Scientist: The target is a DUF3168 domain-containing protein from Pseudonocardiaceae, possibly just one domain of it, and the binder is a nanobody.

Target: MRTVSEAAQQIETALKTVDKLRLYQLDDDDIDPPGLVLGPPQLTWDGYGPAPTTATFLVFLVVAVDERALERLWQFVGPVAAALDTVQDAVVQSADPGAYPAGSQNLPCYSLSVEVSL

Starting nanobody: QVQLVESGGGLVQTGGSLRLSCAASGRTGSIYATGWFRQAPGKEREFVSSITQDGSIIFYANSVKGRFTISRDNAKNTVYLQMNSLKAEDTAVYYCAATTEDSEFIMLLDLYDYWGQGTQVTVSS

Backbone model:
């Protein structure tokens, strides 16, 4: 059994192992793609207790804006999912295409949904 | 059917500015996104900037970020590219393009089915 904070730290540790991808915080202004951004989790209660039983994290994989953006996203999404799978009782649920806000422009991204049993 | 006409190209000195216009006509209500691409002699056509019709998504190529600004005027069905701090390497034919297909990846050339004729931009040193 683990806290939300412990789960978040385990996710961060796993993400830091992915080669060539720097991990950023949600409100960082200076993202130098390619990189990863970890968002706060959605918390769910599946039982009668007061503590949350599930945390669902969003991990944004962002790449540079150019003609090869989709190729780079596809190159990195597997390694990122594999790293997340090493976290105890974590399951990558999906990776959805998106456009991550980065100042005056967007960055092409995949948003990975990672469900963690607490 | 969508028709696109570029204007505003010309000769300018290094450090100068130009504003390109892309006027759309025909079935403009079907447009999802508009982009600017450019092609220098002997090179492949490359992405410059793009914007969704509602303005919610904007991309810039790294080589133009901070110098170029894309914008739209819905009343005129026109997309603009303001080009500041121009460099010799910005010399190219600039093409306006439009897509009717929903996508988050509006920097991809293959997304675009409607193209203008191009306008020449020449930056002299």
């Amino acid at each position: 059994m683990r806290t939300v904070s412990e789960a978040a730290q385990q996710i961060e540790t796993a993400l830091k192992t992915v080669d060539k991808l720097r991990l950023y915080q949600l409100d960082d202004d200076d993202i130098d793609p390619p990189g990863l951004v970890l968002g706060p989790p959605q918390l769910t209660w599946d039982g009668y207790g007061p503590a949350p039983t599930t945390a669902t994290f969003l991990v944004f994989l962002v790449v540079a804006v150019d003609e090869r953006a989709l190729e780079r996203l596809w190159q990195f999404v597997g390694p990122v999912a594999a790293a997340l799978d090493t976290v105890q009782d974590a399951v990558v649920q999906s990776a959805d295409p998106g456009a991550y806000p980065a100042g005056s422009q967007n960055l092409p991204c995949y948003s990975l949904s990672v469900e963690v049993s607490l | 059917q969508v028709q696109l006409v570029e204007s505003g190209g010309g000769l300018v000195q290094t450090g100068g500015s130009l504003r390109l216009s892309c006027a759309a006509s025909g079935r403009t209500g079907s447009i999802y996104a508009t982009g600017w691409f450019r092609q220098a002699p002997g090179k492949e056509r490359e992405f410059v900037s793009s914007i969704t019709q509602d303005g919610s998504i904007i991309f810039y190529a790294n080589s133009v970020k901070g110098r170029f600004t894309i914008s739209r005027d819905n009343a005129k069905n026109t997309v603009y590219l303001q080009m500041n701090s121009l460099k010799a390497e910005d010399t190219a034919v600039y093409y306006c393009a439009a897509t009717t297909e929903d996508s988050e990846f509006i920097m991809l050339l293959d997304l675009y089915d409607y193209w203008g004729q191009g306008t020449q931009v020449t930056v002299s040193s």

Where is the site?

Colleague: It spans a helix carrying target L70 and L73, strands carrying P97 and Q105 to P108, and a loop carrying V65. The nanobody meets it with CDR2, CDR3 and some framework. Numbering is sequential along each chain, not an antibody scheme. All structures and binding outcomes here are computed, not measured.

Scientist: What about I58→L with F59→T in the binder's CDR2?

Colleague: I58 hydrogen-bonds through its backbone to target N106, while F59 rests against target V65, N106, L107 and P108. The pair is predicted to destabilize the complex severely. No reliable pose emerges. Threonine may be too small to replace the ring, though either mutation could be responsible.

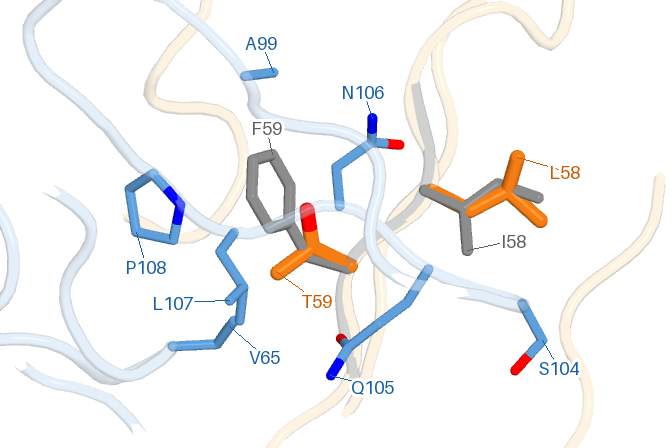
Binder F59→T and I58→L overlaid on the earlier pose near target V65, N106 and P108, with old side chains gray, new ones orange and target residues blue. Each close-up shows one of several predicted models, with close polar atoms joined by dashes; some don't hold up in repeat predictions, and the text doesn't count them.

Scientist: And binder F59→I with L108→E?

Colleague: F59 covers that same patch, and L108, in CDR3, only grazes target E67 and L70. A large destabilization is predicted, with no dependable pose. Isoleucine may fit poorly, or the new glutamate may repel target E67.

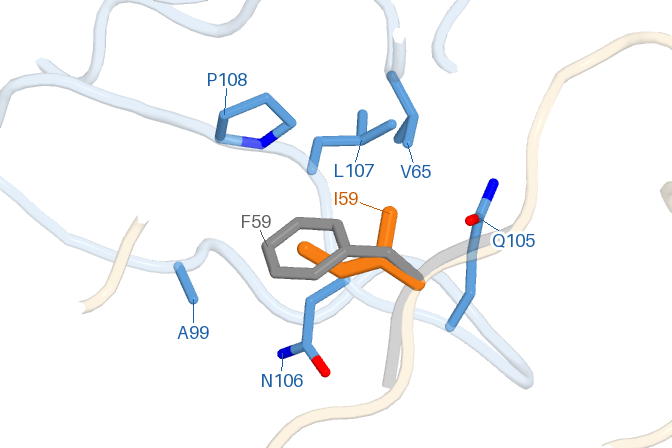
Binder F59→I overlaid on the earlier pose near target V65, N106 and P108.

Scientist: What does F105→G do alone?

Colleague: This CDR3 ring nestles among target L70, L73, P97 and P108. Removing it is predicted to destabilize the complex greatly, leaving the pose uncertain. Glycine probably leaves that hydrophobic pocket empty and loosens the loop.

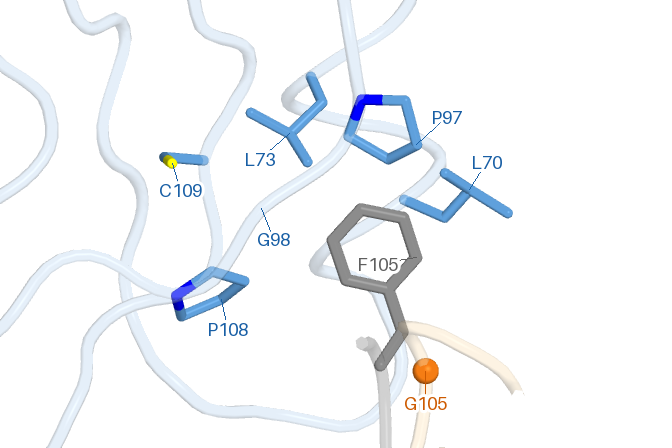
Binder F105→G overlaid on the earlier pose near target L70, L73 and P97.

Scientist: How about binder I57→T with F59→L?

Colleague: I57 lies against target A99 and N106, beside F59's patch. This design is predicted to be strongly destabilizing. T57 has no lasting contact, L59 keeps only target V65, and binder I58 loses its bonds to target N106. Framework contacts appear, including a salt bridge from binder E44 to target R68, suggesting that the nanobody shifts as CDR2 loses its grip.

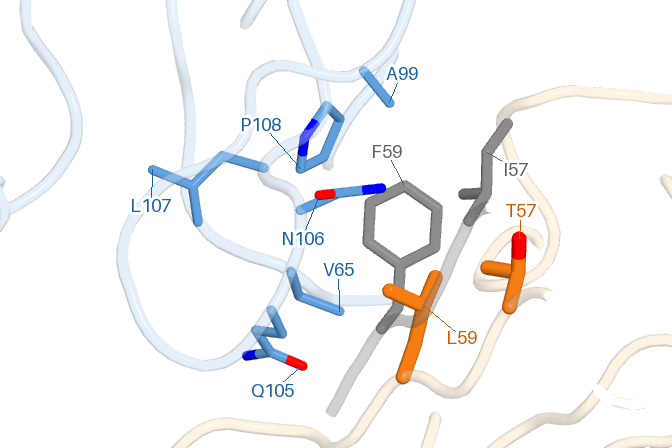
Binder F59→L and I57→T near target V65, A99 and N106.

Scientist: What happens with binder F105→W?

Colleague: The phenylalanine occupies the pocket between the target's helix and prolines. Tryptophan is predicted to stabilize the complex, and this becomes the working design. It keeps those contacts, reaches target Y110, and hydrogen-bonds to the backbone of target G98 and C109. The larger ring likely fills the pocket better while adding an NH donor.

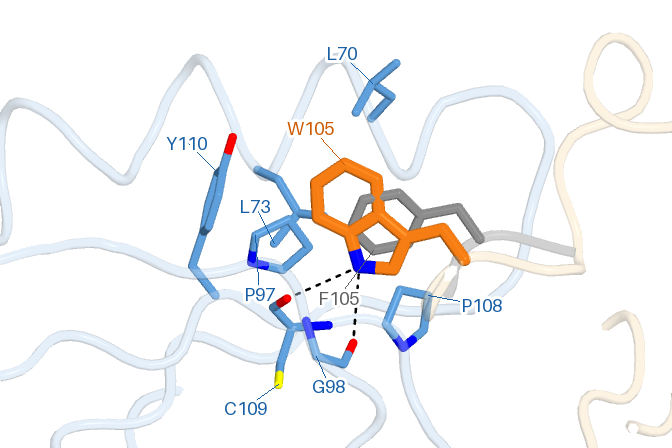
Binder F105→W among target L70, L73, G98, C109 and Y110.

Scientist: And binder F59→M with E104→Q?

Colleague: F59 now touches target A99 as well as its original patch, and E104, in CDR3, lies against target P97 and G98. Together the mutations are predicted to stabilize the complex, so both join the working design. M59 contacts just target N106 and P108, while Q104 stays against target G98 and hydrogen-bonds to the backbone of P97. An amide can donate that bond where a carboxylate cannot, which may help, but neither mutation is tested alone.

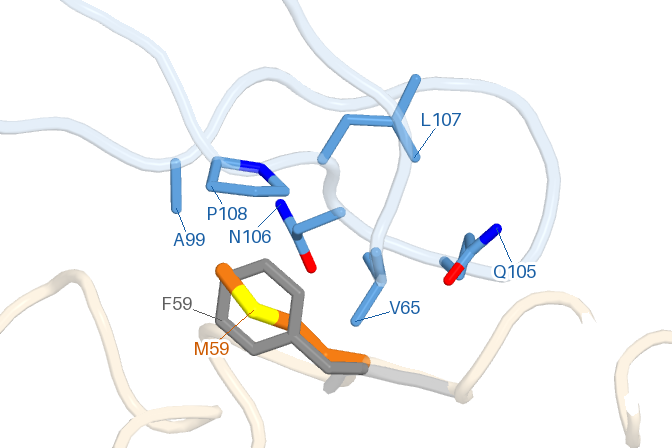
Binder F59→M near target N106, L107 and P108.

Scientist: What about M107→T in the binder's CDR3?

Colleague: M107 leans on target V65 and P108. The prediction is a sharp destabilization, with no trustworthy pose. Short, polar threonine probably cannot bridge those nonpolar residues.

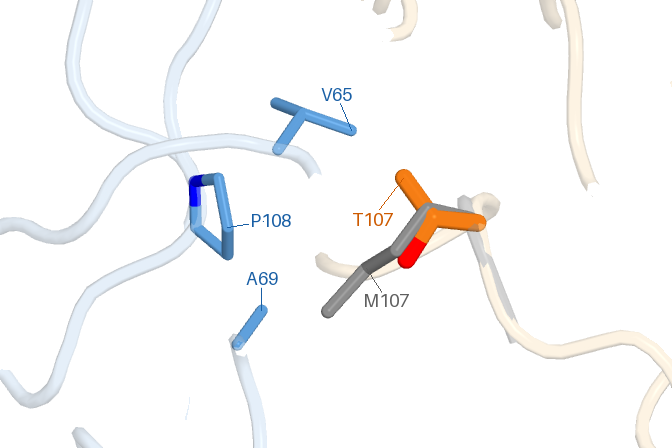
Binder M107→T overlaid on the earlier pose near target V65, A69 and P108.

Scientist: Suppose the binder takes I57→M and W105→G?

Colleague: I57 touches target A99 and N106, and W105 fills the pocket. The complex is predicted to be heavily destabilized, and its pose is unresolved. Glycine at 105 is already damaging alone, so this says little about M57.

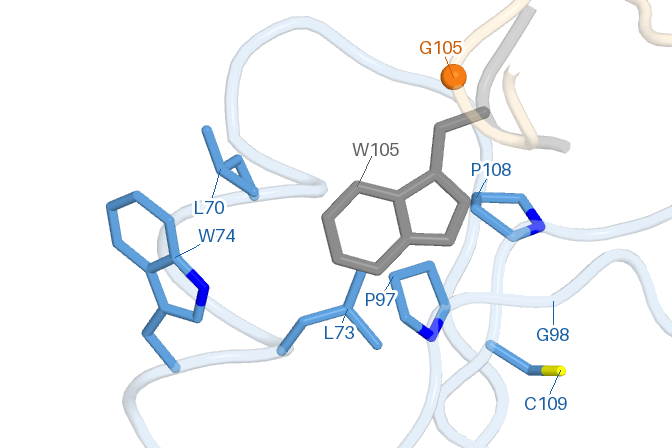
Binder W105→G overlaid on the earlier pose near target L70, L73 and P97.

Scientist: And binder I58→M by itself?

Colleague: I58 engages target N106 through its backbone. Methionine is predicted to destabilize the complex markedly. Those bonds survive, but a backbone bond between binder N62 and target V65 disappears. Branched isoleucine may help hold the strand's shape, although the contacts hardly explain so large an effect.

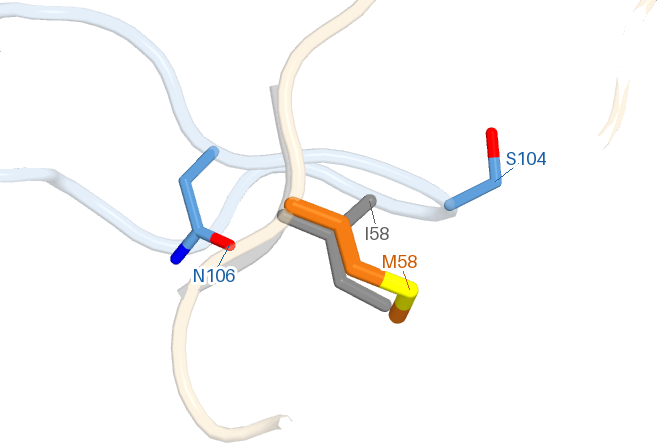
Binder I58→M beside target S104 and N106.

Scientist: What of binder W105→Y with M107→L?

Colleague: W105 supplies pocket packing and hydrogen bonds, and M107 spans target V65 and P108. These mutations are predicted to destabilize the complex badly, and no convincing pose remains. Tyrosine's hydroxyl may suit the pocket poorly, or leucine may have the wrong shape.

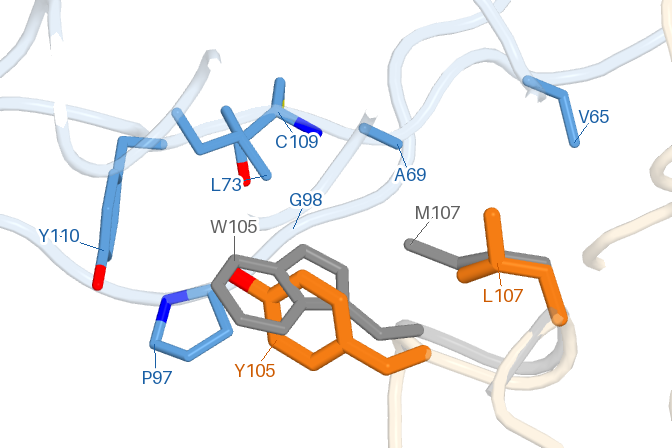
Binder W105→Y and M107→L overlaid on the earlier pose near target V65, L73 and P97.

Scientist: How do binder M107→F and D110→Y fare?

Colleague: M107 has those same two partners, while D110, in CDR3, has no consistent target contact. The pair is predicted to stabilize the complex and enters the working design. F107 keeps target V65 and P108 and adds A69. Binder Y110 makes no lasting contact, and binder Q104 trades its hydrogen bond to target P97 for packing. Broader nonpolar coverage by F107 is a plausible cause, but an indirect effect from position 110 remains possible.

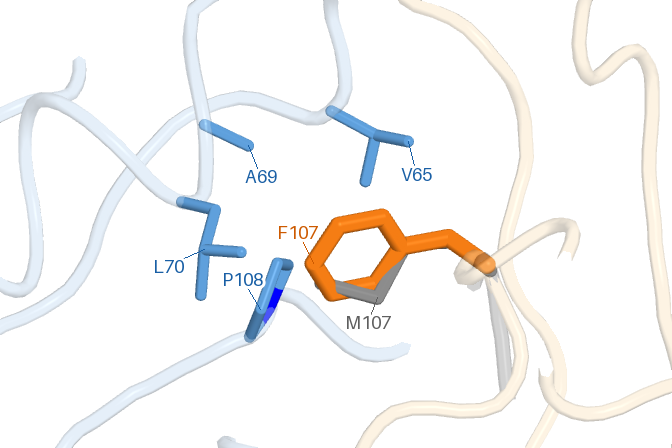
Binder M107→F near target V65, A69 and P108.

Scientist: And binder M59→H with W105→Q?

Colleague: In the working design, M59 touches target A99, N106 and P108, and W105 sits in the pocket. A major destabilization is predicted, without a reliable pose. Both replacements are more polar, which likely suits these largely nonpolar surfaces poorly.

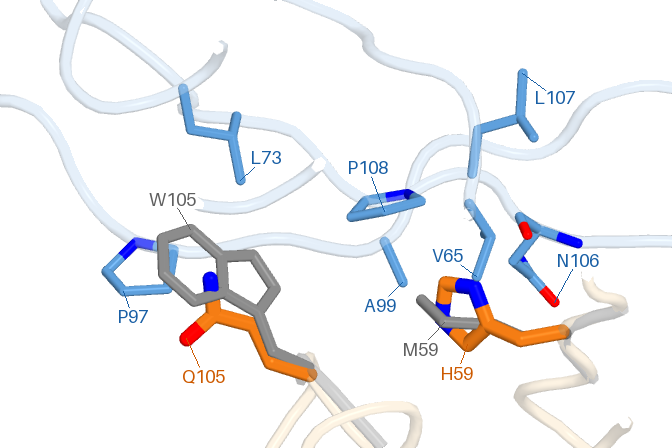
Binder W105→Q and M59→H overlaid on the earlier pose near target L73, P97 and P108.

Scientist: What about binder F107→P with Y110→W?

Colleague: F107 covers target V65, A69 and P108, while binder Y110 has no steady partner. This is predicted to destabilize the complex substantially. P107 retains only target V65, and W110 finds no partner either. Binder W105 loses its hydrogen bonds, and binder M59 swaps target A99 for V65. Proline may distort CDR3 as well as shrinking the contact.

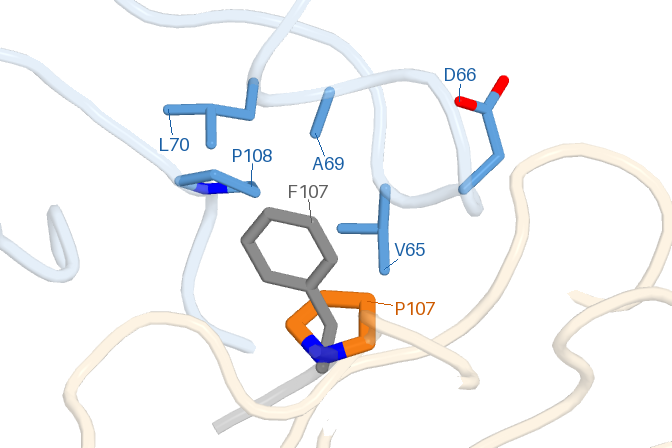
Binder F107→P near target V65, A69 and P108.

Scientist: And binder I58→H with W105→S?

Colleague: I58 bonds to target N106, and W105 reaches from the helix to the strands. The design is predicted to be far less stable as a complex. H58 keeps the backbone bonds, touches target S104 and Q105, and hydrogen-bonds to the S104 backbone. S105, however, only brushes target P97, and binder Q104 loses that proline. The vacated pocket probably outweighs any gains.

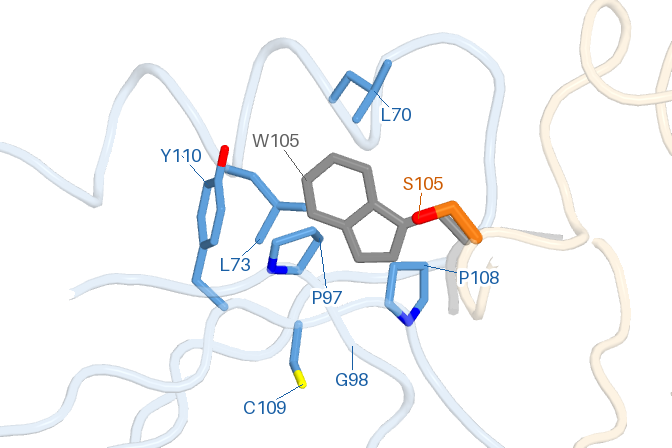
Binder W105→S near target L70, L73 and P97.

Scientist: What happens with S56→R and M59→Q in the binder's CDR2?

Colleague: S56 skims target N106, and M59 lies over A99, N106 and P108. The pair is predicted to destabilize the complex considerably. R56 holds no steady contact. Q59 touches target V65 and hydrogen-bonds to the N106 backbone, but gives up methionine's packing. That trade may be costly, though arginine could contribute.

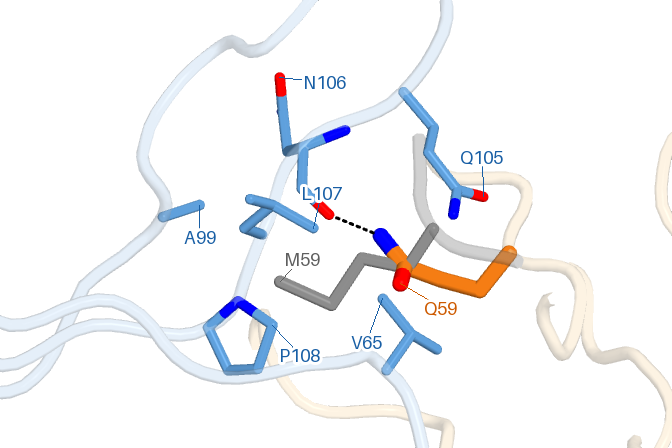
Binder M59→Q near target V65, N106 and P108.

Scientist: And binder I57→R with W105→I?

Colleague: I57 rests on target A99 and N106, and W105 occupies the pocket. Predicted destabilization is again large, with no settled pose. Isoleucine is hydrophobic but lacks tryptophan's breadth and donor, and arginine brings charge beside target A99. Either could matter.

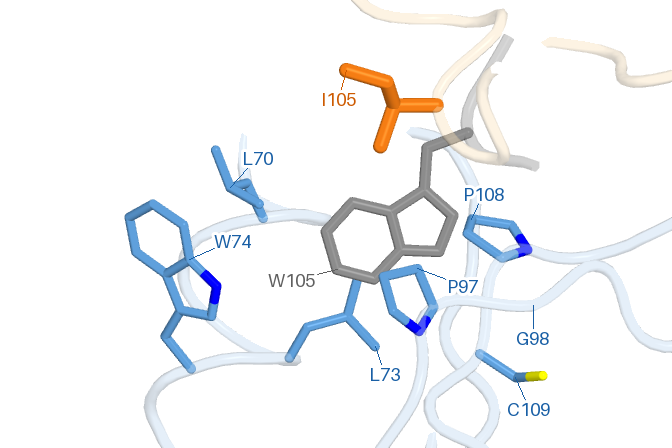
Binder W105→I overlaid on the earlier pose near target L70, L73 and P97.

Scientist: Which design is best overall?

Colleague: The one carrying F59→M, E104→Q, F105→W, M107→F and D110→Y. Its modelled interface is confident, and it is predicted to stabilize the complex greatly relative to the start.

Its sequence: QVQLVESGGGLVQTGGSLRLSCAASGRTGSIYATGWFRQAPGKEREFVSSITQDGSIIMYANSVKGRFTISRDNAKNTVYLQMNSLKAEDTAVYYCAATTEDSQWIFLLYLYDYWGQGTQVTVSS

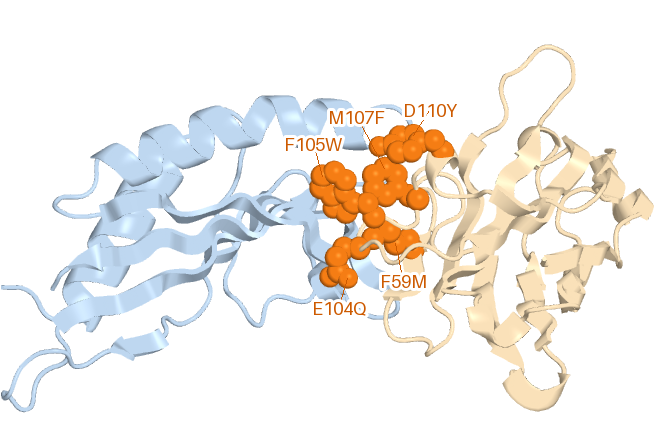
The final complex, with the target pale blue, the binder pale orange and side chains that differ from the start as orange spheres.

Scientist: So what does this target want from a binder?

Colleague: The predictions favor a large aromatic at binder 105, especially tryptophan, which fills the pocket at target L70, L73 and P97 and bonds to nearby backbone. They favor phenylalanine or methionine at binder 107, over target V65 and P108, and methionine or phenylalanine at binder 59. They also favor keeping binder I57 against target A99, and binder I58 paired with target N106. Binder Q104 and Y110 are carried along without separate evidence.

The clearest things to avoid, each predicted to be damaging alone, are glycine at binder 105, threonine at 107 and methionine at 58. Small or polar replacements at 57, 59 and 105 also fare poorly in combinations, where added hydrogen bonds do not make up for lost nonpolar packing.